Mutating a nanobody against Cupin

The starting design was a 116-residue nanobody that could not be placed on its target, Cupin, with any confidence.

Starting nanobody: QVQLVESGGGLVQPGGRLRLSCAASGFPGVVHGMQWYRQSPGTERELVAAIRLNSDRTDYGDSVKGRFTISRDNAKTTVYLEMNSLKPEDTATYYCSATVRNVAYWGRGTQVTVSS

Cupin target: MAKCRVFAIDQGLKTVVEDGLYTKHLFGTNVSVSVVKFVAPKGPEIPAKAHHHGEEISLQIIGGCNVIEGPGLGDPEDPVTDMAPNMALVIPGGLSHYGENFMGPEGASMRLNVVTPPRAEFGPEDGAPYYPLKNRDDAA

This is the structural model for those sequences.
């Protein structure tokens, strides 16, 4: 029987990189919700890779993030969106993008990302960390 | 090849002023933001100020709001930290940082000492 589920976005995060990156994922039938928290000192050093997926709504909770559209080659013409707390960004499905995190006064940058269809690489059977290529079959 | 070079640190009396500079060069991509952190012995680094170079949005740590100002040059290769009304608790090593493609780069730091 279907029931409402609740989770705290600030509790029970899994360690992906100690002193750097913590995540938590919740899956509905048609959407996934990911909490992604970068912390100093290692959070700023975690490599960003341009990626794409279904449509995303990203909510900036603490700290900041510059969301850059493009393949990640450093083109100065790539559009940049400055995210600060209490802002939400709609990223169209299939649009290549990556983030540059800015630690806030709390020593962290934290986002809540809602994606449809659900991010399968973070699903219950997979349990993949934030960088799915490294923990999937990236050796291909 | 990537360089962040801080300058302007020194010894100053309480209530005094200092201006720190951080020059950035050699980055593999566009630098969209730069930050100042500080650290005293036995403590963790804390954010002092940040500027997003594409929009000039700024953020400040609570302990320095109203006293410190971050700014940048027109070429967006140097950021400044204007420090006013300095207090003994502002004594720390100040580090410049920039993030490119979610990789952070740090300068070696410059010492600021506020003492009579």
């Amino acid at each position: 029987m279907a029931k409402c589920r609740v989770f705290a976005i600030d509790q029970g995060l899994k360690t992906v990189v100690e002193d750097g990156l913590y995540t938590k994922h919740l899956f509905g039938t048609n959407v996934s919700v990911s909490v992604v928290k970068f912390v100093a000192p290692k959070g700023p050093e975690i490599p960003a890779k341009a990626h794409h997926h279904g449509e995303e709504i990203s909510l900036q909770i603490i700290g900041g993030c510059n969301v850059i559209e493009g393949p990640g080659l450093g083109d100065p013409e790539d559009p940049v969106t400055d995210m600060a707390p209490n802002m939400a960004l709609v990223i169209p499905g299939g649009l290549s993008h990556y983030g540059e995190n800015f630690m806030g006064p709390e020593g962290a940058s934290m986002r809540l990302n809602v994606v449809t269809p659900p991010r399968a690489e973070f699903g219950p059977e997979d349990g993949a960390p934030y960088y799915p290529l490294k923990n999937r079959d990236d050796a291909a | 090849q990537v360089q962040l070079v801080e300058s302007g640190g020194g010894l100053v009396q309480p209530g005094g002023r200092l201006r720190l500079s951080c020059a950035a060069s050699g980055f593999p991509g566009v630098v969209h933001g730069m930050q100042w952190y500080r650290q005293s012995p036995g403590t963790e680094r804390e954010l002092v100020a940040a500027i997003r170079l594409n929009s000039d949005r700024t953020d400040y740590g609570d302990s320095v709001k109203g006293r410190f100002t971050i700014s940048r040059d027109n070429a967006k290769t140097t950021v400044y930290l204007e420090m006013n009304s300095l207090k003994p608790e502002d004594t720390a090593t100040y580090y410049c940082s920039a993030t490119v493609r979610n990789v952070a780069y740090w300068g070696r730091g410059t010492q600021v000492t506020v003492s009579s």

Every structure and outcome here came from computer prediction, with nothing measured in a lab. Residues are numbered sequentially along each chain, not by an antibody scheme. Each mutant was built on the running best, initially the starting design.

Bearing H32Y in CDR1 and V100R in CDR3, the binder was predicted to bind less strongly than the starting design. The mutations enlarged one ring and added a positive charge, but neither design had a reliable pose from which to explain the loss. Both were dropped.

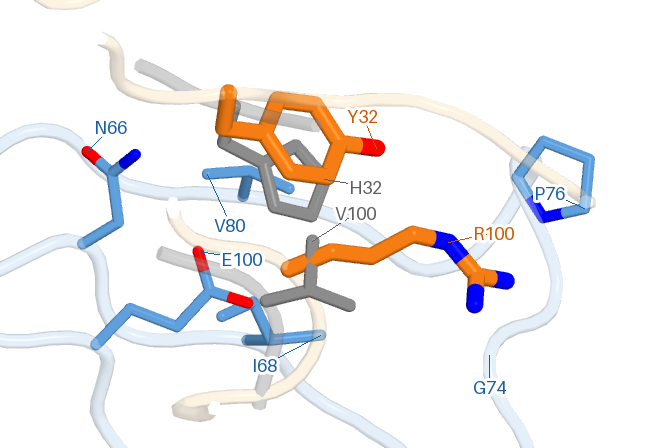
H32Y and V100R with target N66, I68 and E100, showing old side chains in gray, new ones in orange and target residues in blue. Each close-up shows one of several predicted models, with close polar atoms joined by dashes; the discussion ignores those that don't recur across predictions.

The computed outcome for G33W in CDR1 with R57H in CDR2 was a loss against the running best. Tryptophan demands far more room than glycine, though with the binder's placement uncertain, no clash could be established. The pair was discarded.

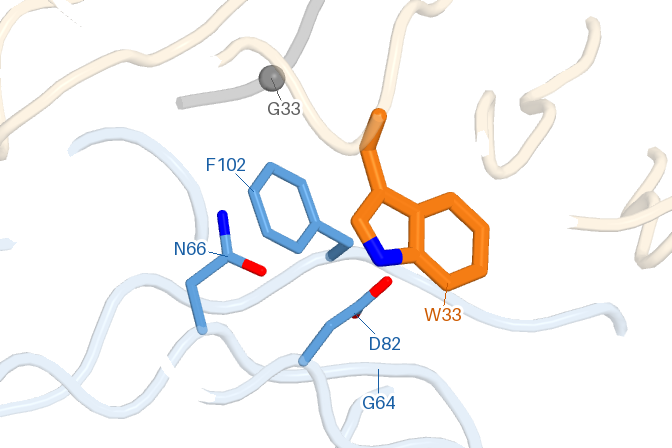
G33W with target G64, N66, D82 and F102.

Carrying R57Y alone, the binder was expected to bind worse than the running best. Trading a flexible, charged side chain for an aromatic one left the pose unresolved, and the arginine stayed.

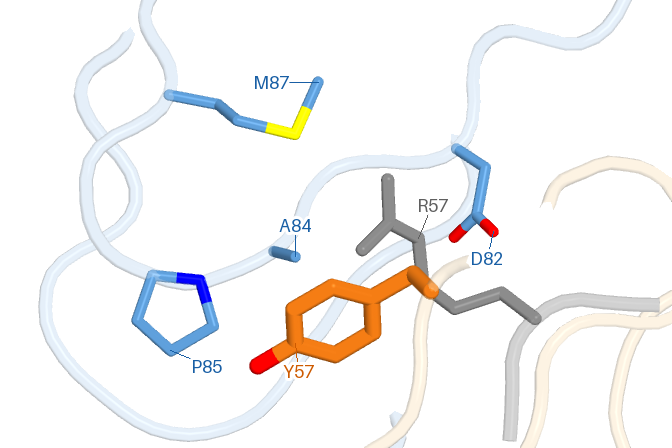
R57Y with target D82, A84, P85 and M87.

The binder bearing S55H in CDR2 with R101S and V103N in CDR3 was modelled as sticking less well than the running best. CDR3 gave up a charge and a hydrophobic side chain, but there were no trustworthy contacts to interpret. None of the three was kept.

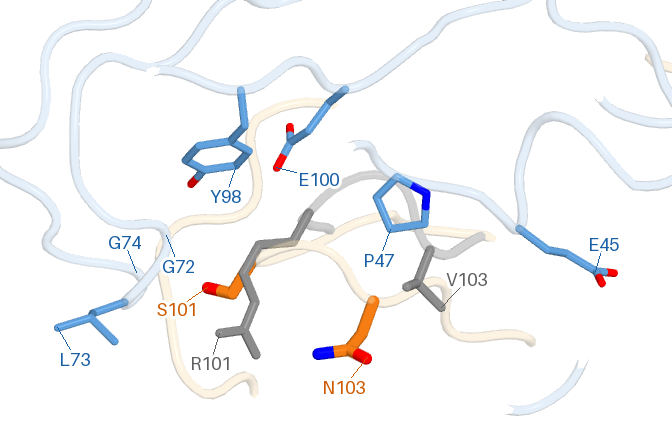
R101S and V103N with target E45, P47, Y98 and E100.

The predicted effect of M34I, S55R and N102Y, one mutation in each CDR, was reduced binding. The mutant still lacked a dependable pose, and the loss could not be assigned to any one change. The starting design remained the running best.

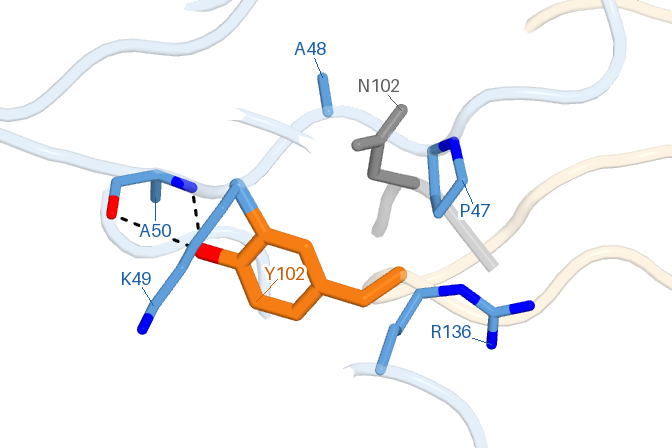
N102Y with target P47, A48 and K49, the old binder overlaid on the new pose.

With S55Y, R57K and R101K, the binder was predicted to bind less strongly. Both lysines preserved positive charge while giving up arginine's broad hydrogen-bonding group, but the structure was too uncertain to show whether that mattered. This set was also dropped.

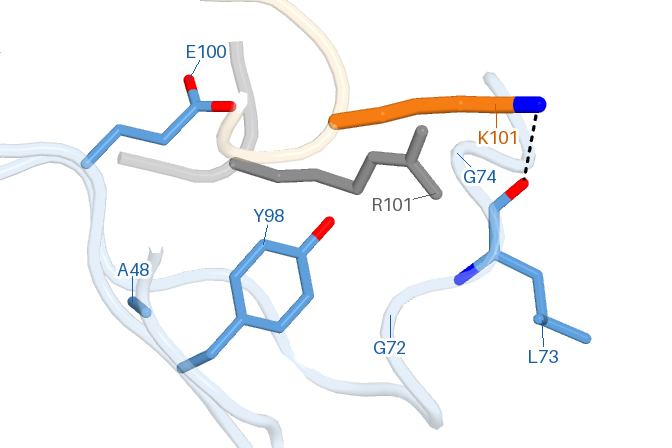
R101K with target G74, Y98 and E100.

For T99Q and A104I, both in CDR3, the computed outcome was a large gain over the running best. Where there had been no reliable pose, binder Q99 now hydrogen-bonded to the backbone of target N101 and rested against target F102, while binder I104 lay against target P44 and E45 in a helix. Glutamine's longer polar reach and isoleucine's larger nonpolar surface plausibly anchored the loop, although neither was tested alone. Both were carried forward.

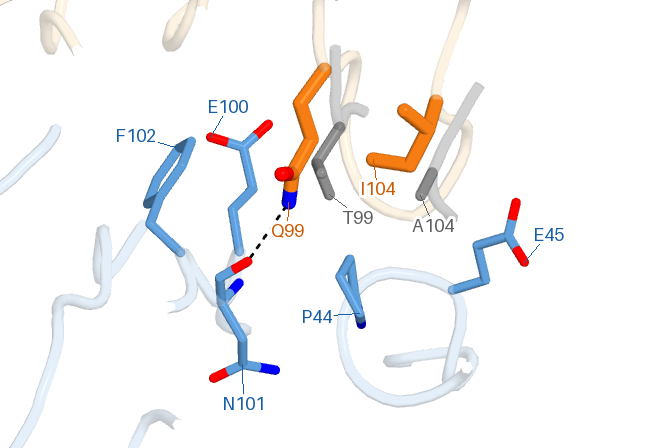
T99Q and A104I with target P44, E45, N101 and F102.

Carrying H32E, N54R and N102Y, the binder was expected to bind better than the running best. Binder N102 had touched only target E45, whereas the tyrosine spread across target E45, I46, P47, A48 and E100 and hydrogen-bonded to the backbone of target G99. Binder position 32 switched its hydrogen bond from target E100 to N66 and met target F102, while position 54 exchanged its bond to target N66 for contact with V80.

There were apparent costs: binder E32 sat near the like charge of target E100, and the backbone of binder R101 lost its bond to that glutamate. The tyrosine's broad contact may have outweighed them, but it was not isolated, and N102Y had earlier been part of a losing set. All three mutations were kept.

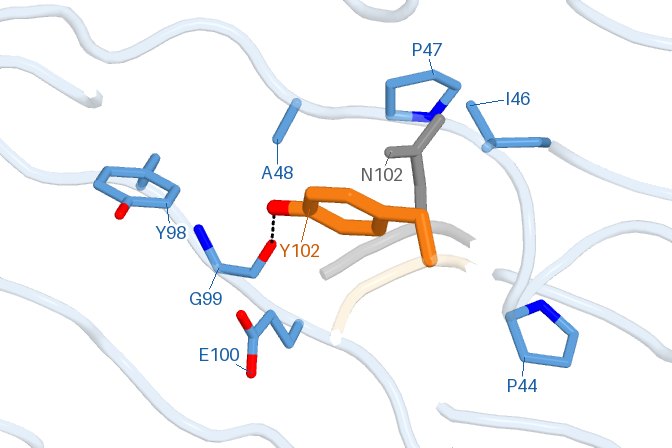
N102Y with target I46, P47, A48, G99 and E100.

The binder bearing R101F was modelled as sticking far worse than the running best. The arginine had hydrogen-bonded to target Y98 and formed a salt bridge with target E100. Phenylalanine can do neither, which may explain why the mutant no longer had a well-defined pose. It was rejected.

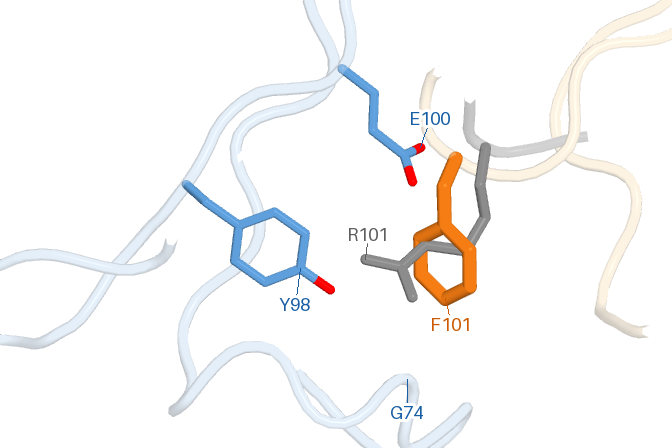
R101F with target G74, Y98 and E100.

The predicted effect of I104P was sharply reduced binding. Binder I104 had nestled against target P44 and E45 and hydrogen-bonded to E45 through its own backbone. Proline lacks a backbone amide hydrogen and restricts loop shape, either of which could account for the pose becoming unreliable. Isoleucine stayed.

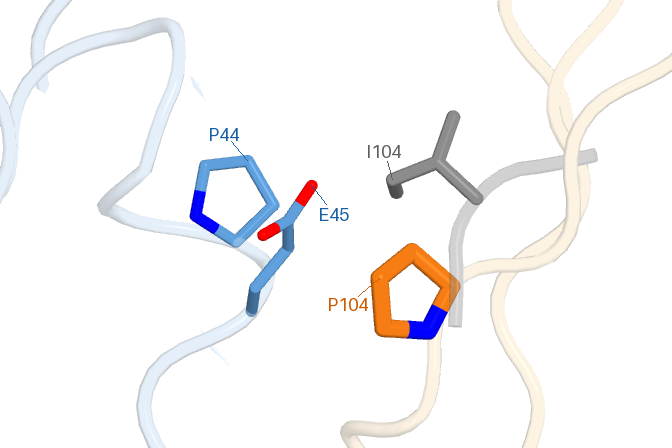
I104P with target P44 and E45.

Bearing R52Y in CDR2, the binder was predicted to bind much less strongly. The arginine had lain against target G64 and F102, hydrogen-bonded to target N66 and the backbones of C65 and M83, and paired with target D82. A single tyrosine hydroxyl probably could not replace that network. The mutant could not be placed with confidence and was discarded.

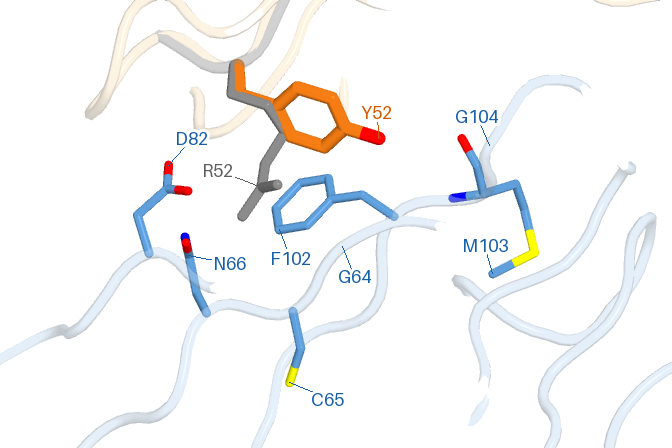
R52Y with target C65, N66, D82 and F102, the mutant overlaid on the earlier design's pose.

The computed outcome for R101E with Y102S was a large loss, and no dependable pose remained. Glutamate reversed the charge that had paired with target E100, while serine removed the ring covering target E45 through A48. Either could have been damaging, and neither was kept.

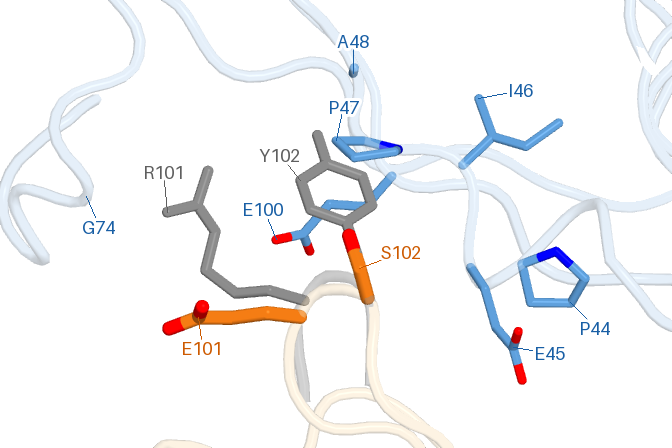
R101E and Y102S with target E45, I46, P47 and E100.

Carrying R57I, the binder was expected to bind better than the running best. The arginine had formed a salt bridge with target D82 and touched target A84; isoleucine fitted against both. Binder R54 gained contact with target D82, the backbone of binder S55 hydrogen-bonded to it, and binder E32 came against target E100. Meanwhile, binder R52 lost its own salt bridge to D82, and binder Y102 lost contact with target A48. The compact side chain may have let CDR2 settle more snugly, making up for both salt bridges. This mutant became the running best.

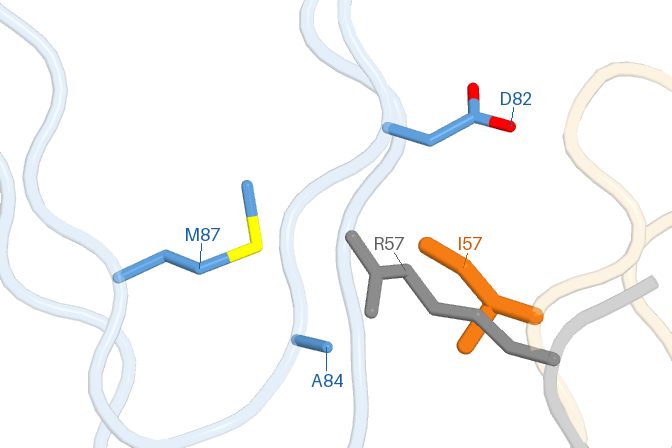
R57I with target D82, A84 and M87.

The binder bearing I57F, Y102N and I104A was modelled as sticking far worse than the running best. Binder F57 made no consistent target contact, and R54 came away from target D82. Binder N102 left the target's E45 to P47 stretch and formed hydrogen bonds with target K42, G43, G99, E100 and N101, while binder A104 touched target P41 instead of P44 and E45. CDR3 seemed to have shifted, with extra hydrogen bonds failing to offset the lost packing. The set was dropped.

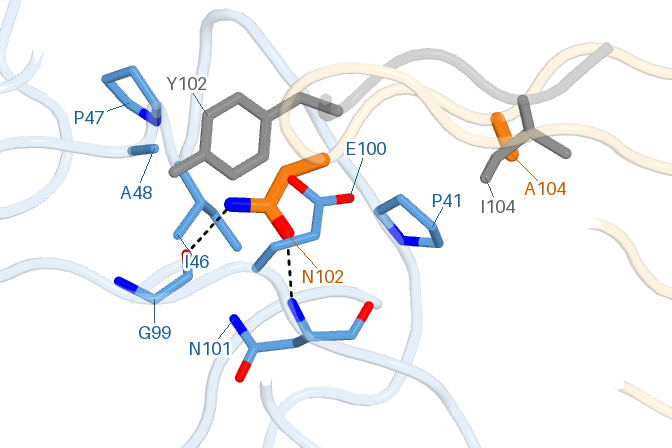
Y102N and I104A with target P41, I46, P47, G99 and N101.

The predicted effect of G33T, R101K and Y102F was greatly reduced binding. Binder T33 pressed on target F102, which glycine had only grazed. Binder K101 formed a salt bridge with target E100 but lacked the arginine's contacts with target I68 and Y98. The binder's new phenylalanine kept the tyrosine's packing but lost the hydrogen bond to target G99. Binder E32 also let go of target N66 and E100, and binder R52 of target G64. Lost hydrogen bonds or crowding at position 33 could have been responsible, and all three mutations were rejected.

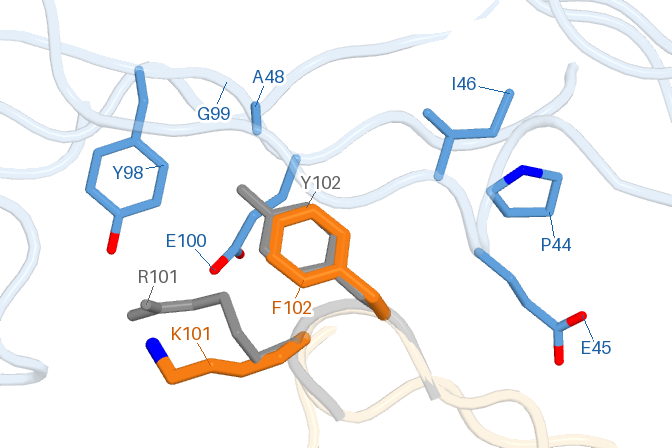
R101K and Y102F with target E45, I46, Y98, G99 and E100.

Bearing I57R, Q99N and Y102N, the binder was predicted to bind far less strongly. Binder R57 and R52 regained their salt bridges to target D82, while binder R54 lost its contact there and S55 its backbone bond. Binder N99 still touched target F102 but was apparently too short for glutamine's hydrogen bonds to target E100 and N101. Binder N102 retained only a contact with target E100. The separate costs could not be distinguished, and the running best stood.

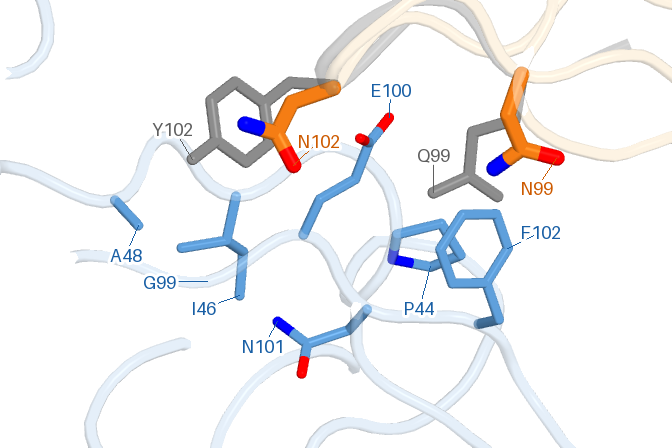
Q99N and Y102N with target I46, G99, E100, N101 and F102.

The best design overall carried H32E, N54R, R57I, T99Q, N102Y and A104I. It had a confidently modelled interface and was predicted to bind far better than the start.

Final nanobody: QVQLVESGGGLVQPGGRLRLSCAASGFPGVVEGMQWYRQSPGTERELVAAIRLRSDITDYGDSVKGRFTISRDNAKTTVYLEMNSLKPEDTATYYCSAQVRYVIYWGRGTQVTVSS

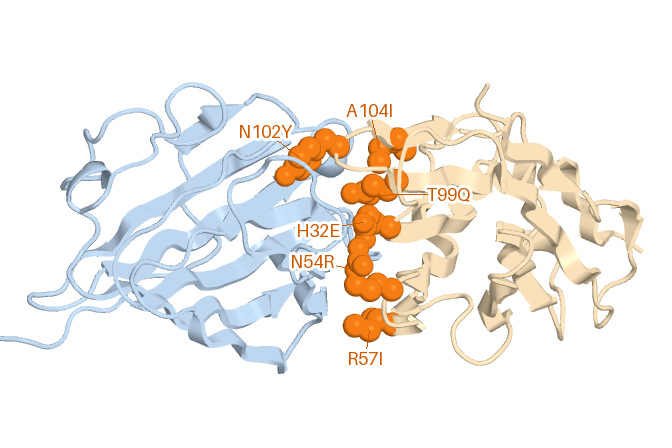
The whole final complex, with the target in pale blue, the binder in pale orange and side chains that differ from the start as orange spheres.

Against this target, the predictions favored a CDR3 that combined packing with well-placed hydrogen bonds. That meant a glutamine at binder position 99 to reach target E100 and N101, an arginine at 101 against target I68 and Y98, a tyrosine at 102 to cover target E45 to P47 and bond to G99, and an isoleucine at 104 against target P44 and E45. In CDR2 they favored arginine at 52, with its several hydrogen bonds, and a compact hydrophobic side chain at 57 beside target D82 and A84. Binder E32, R54 and S55 added contacts around target N66, V80 and D82, though their individual worth was not established. Binder L47 and D59, never varied, met the target loop at P105.

The predictions argued against the single changes to tyrosine at binder position 52, phenylalanine at 101 and proline at 104, and, from combined mutations only, against shorter side chains at 99, 102 and 104. They also cautioned against seeking salt bridges for their own sake: beside target D82, an isoleucine that fitted was preferred to an arginine that matched the charge.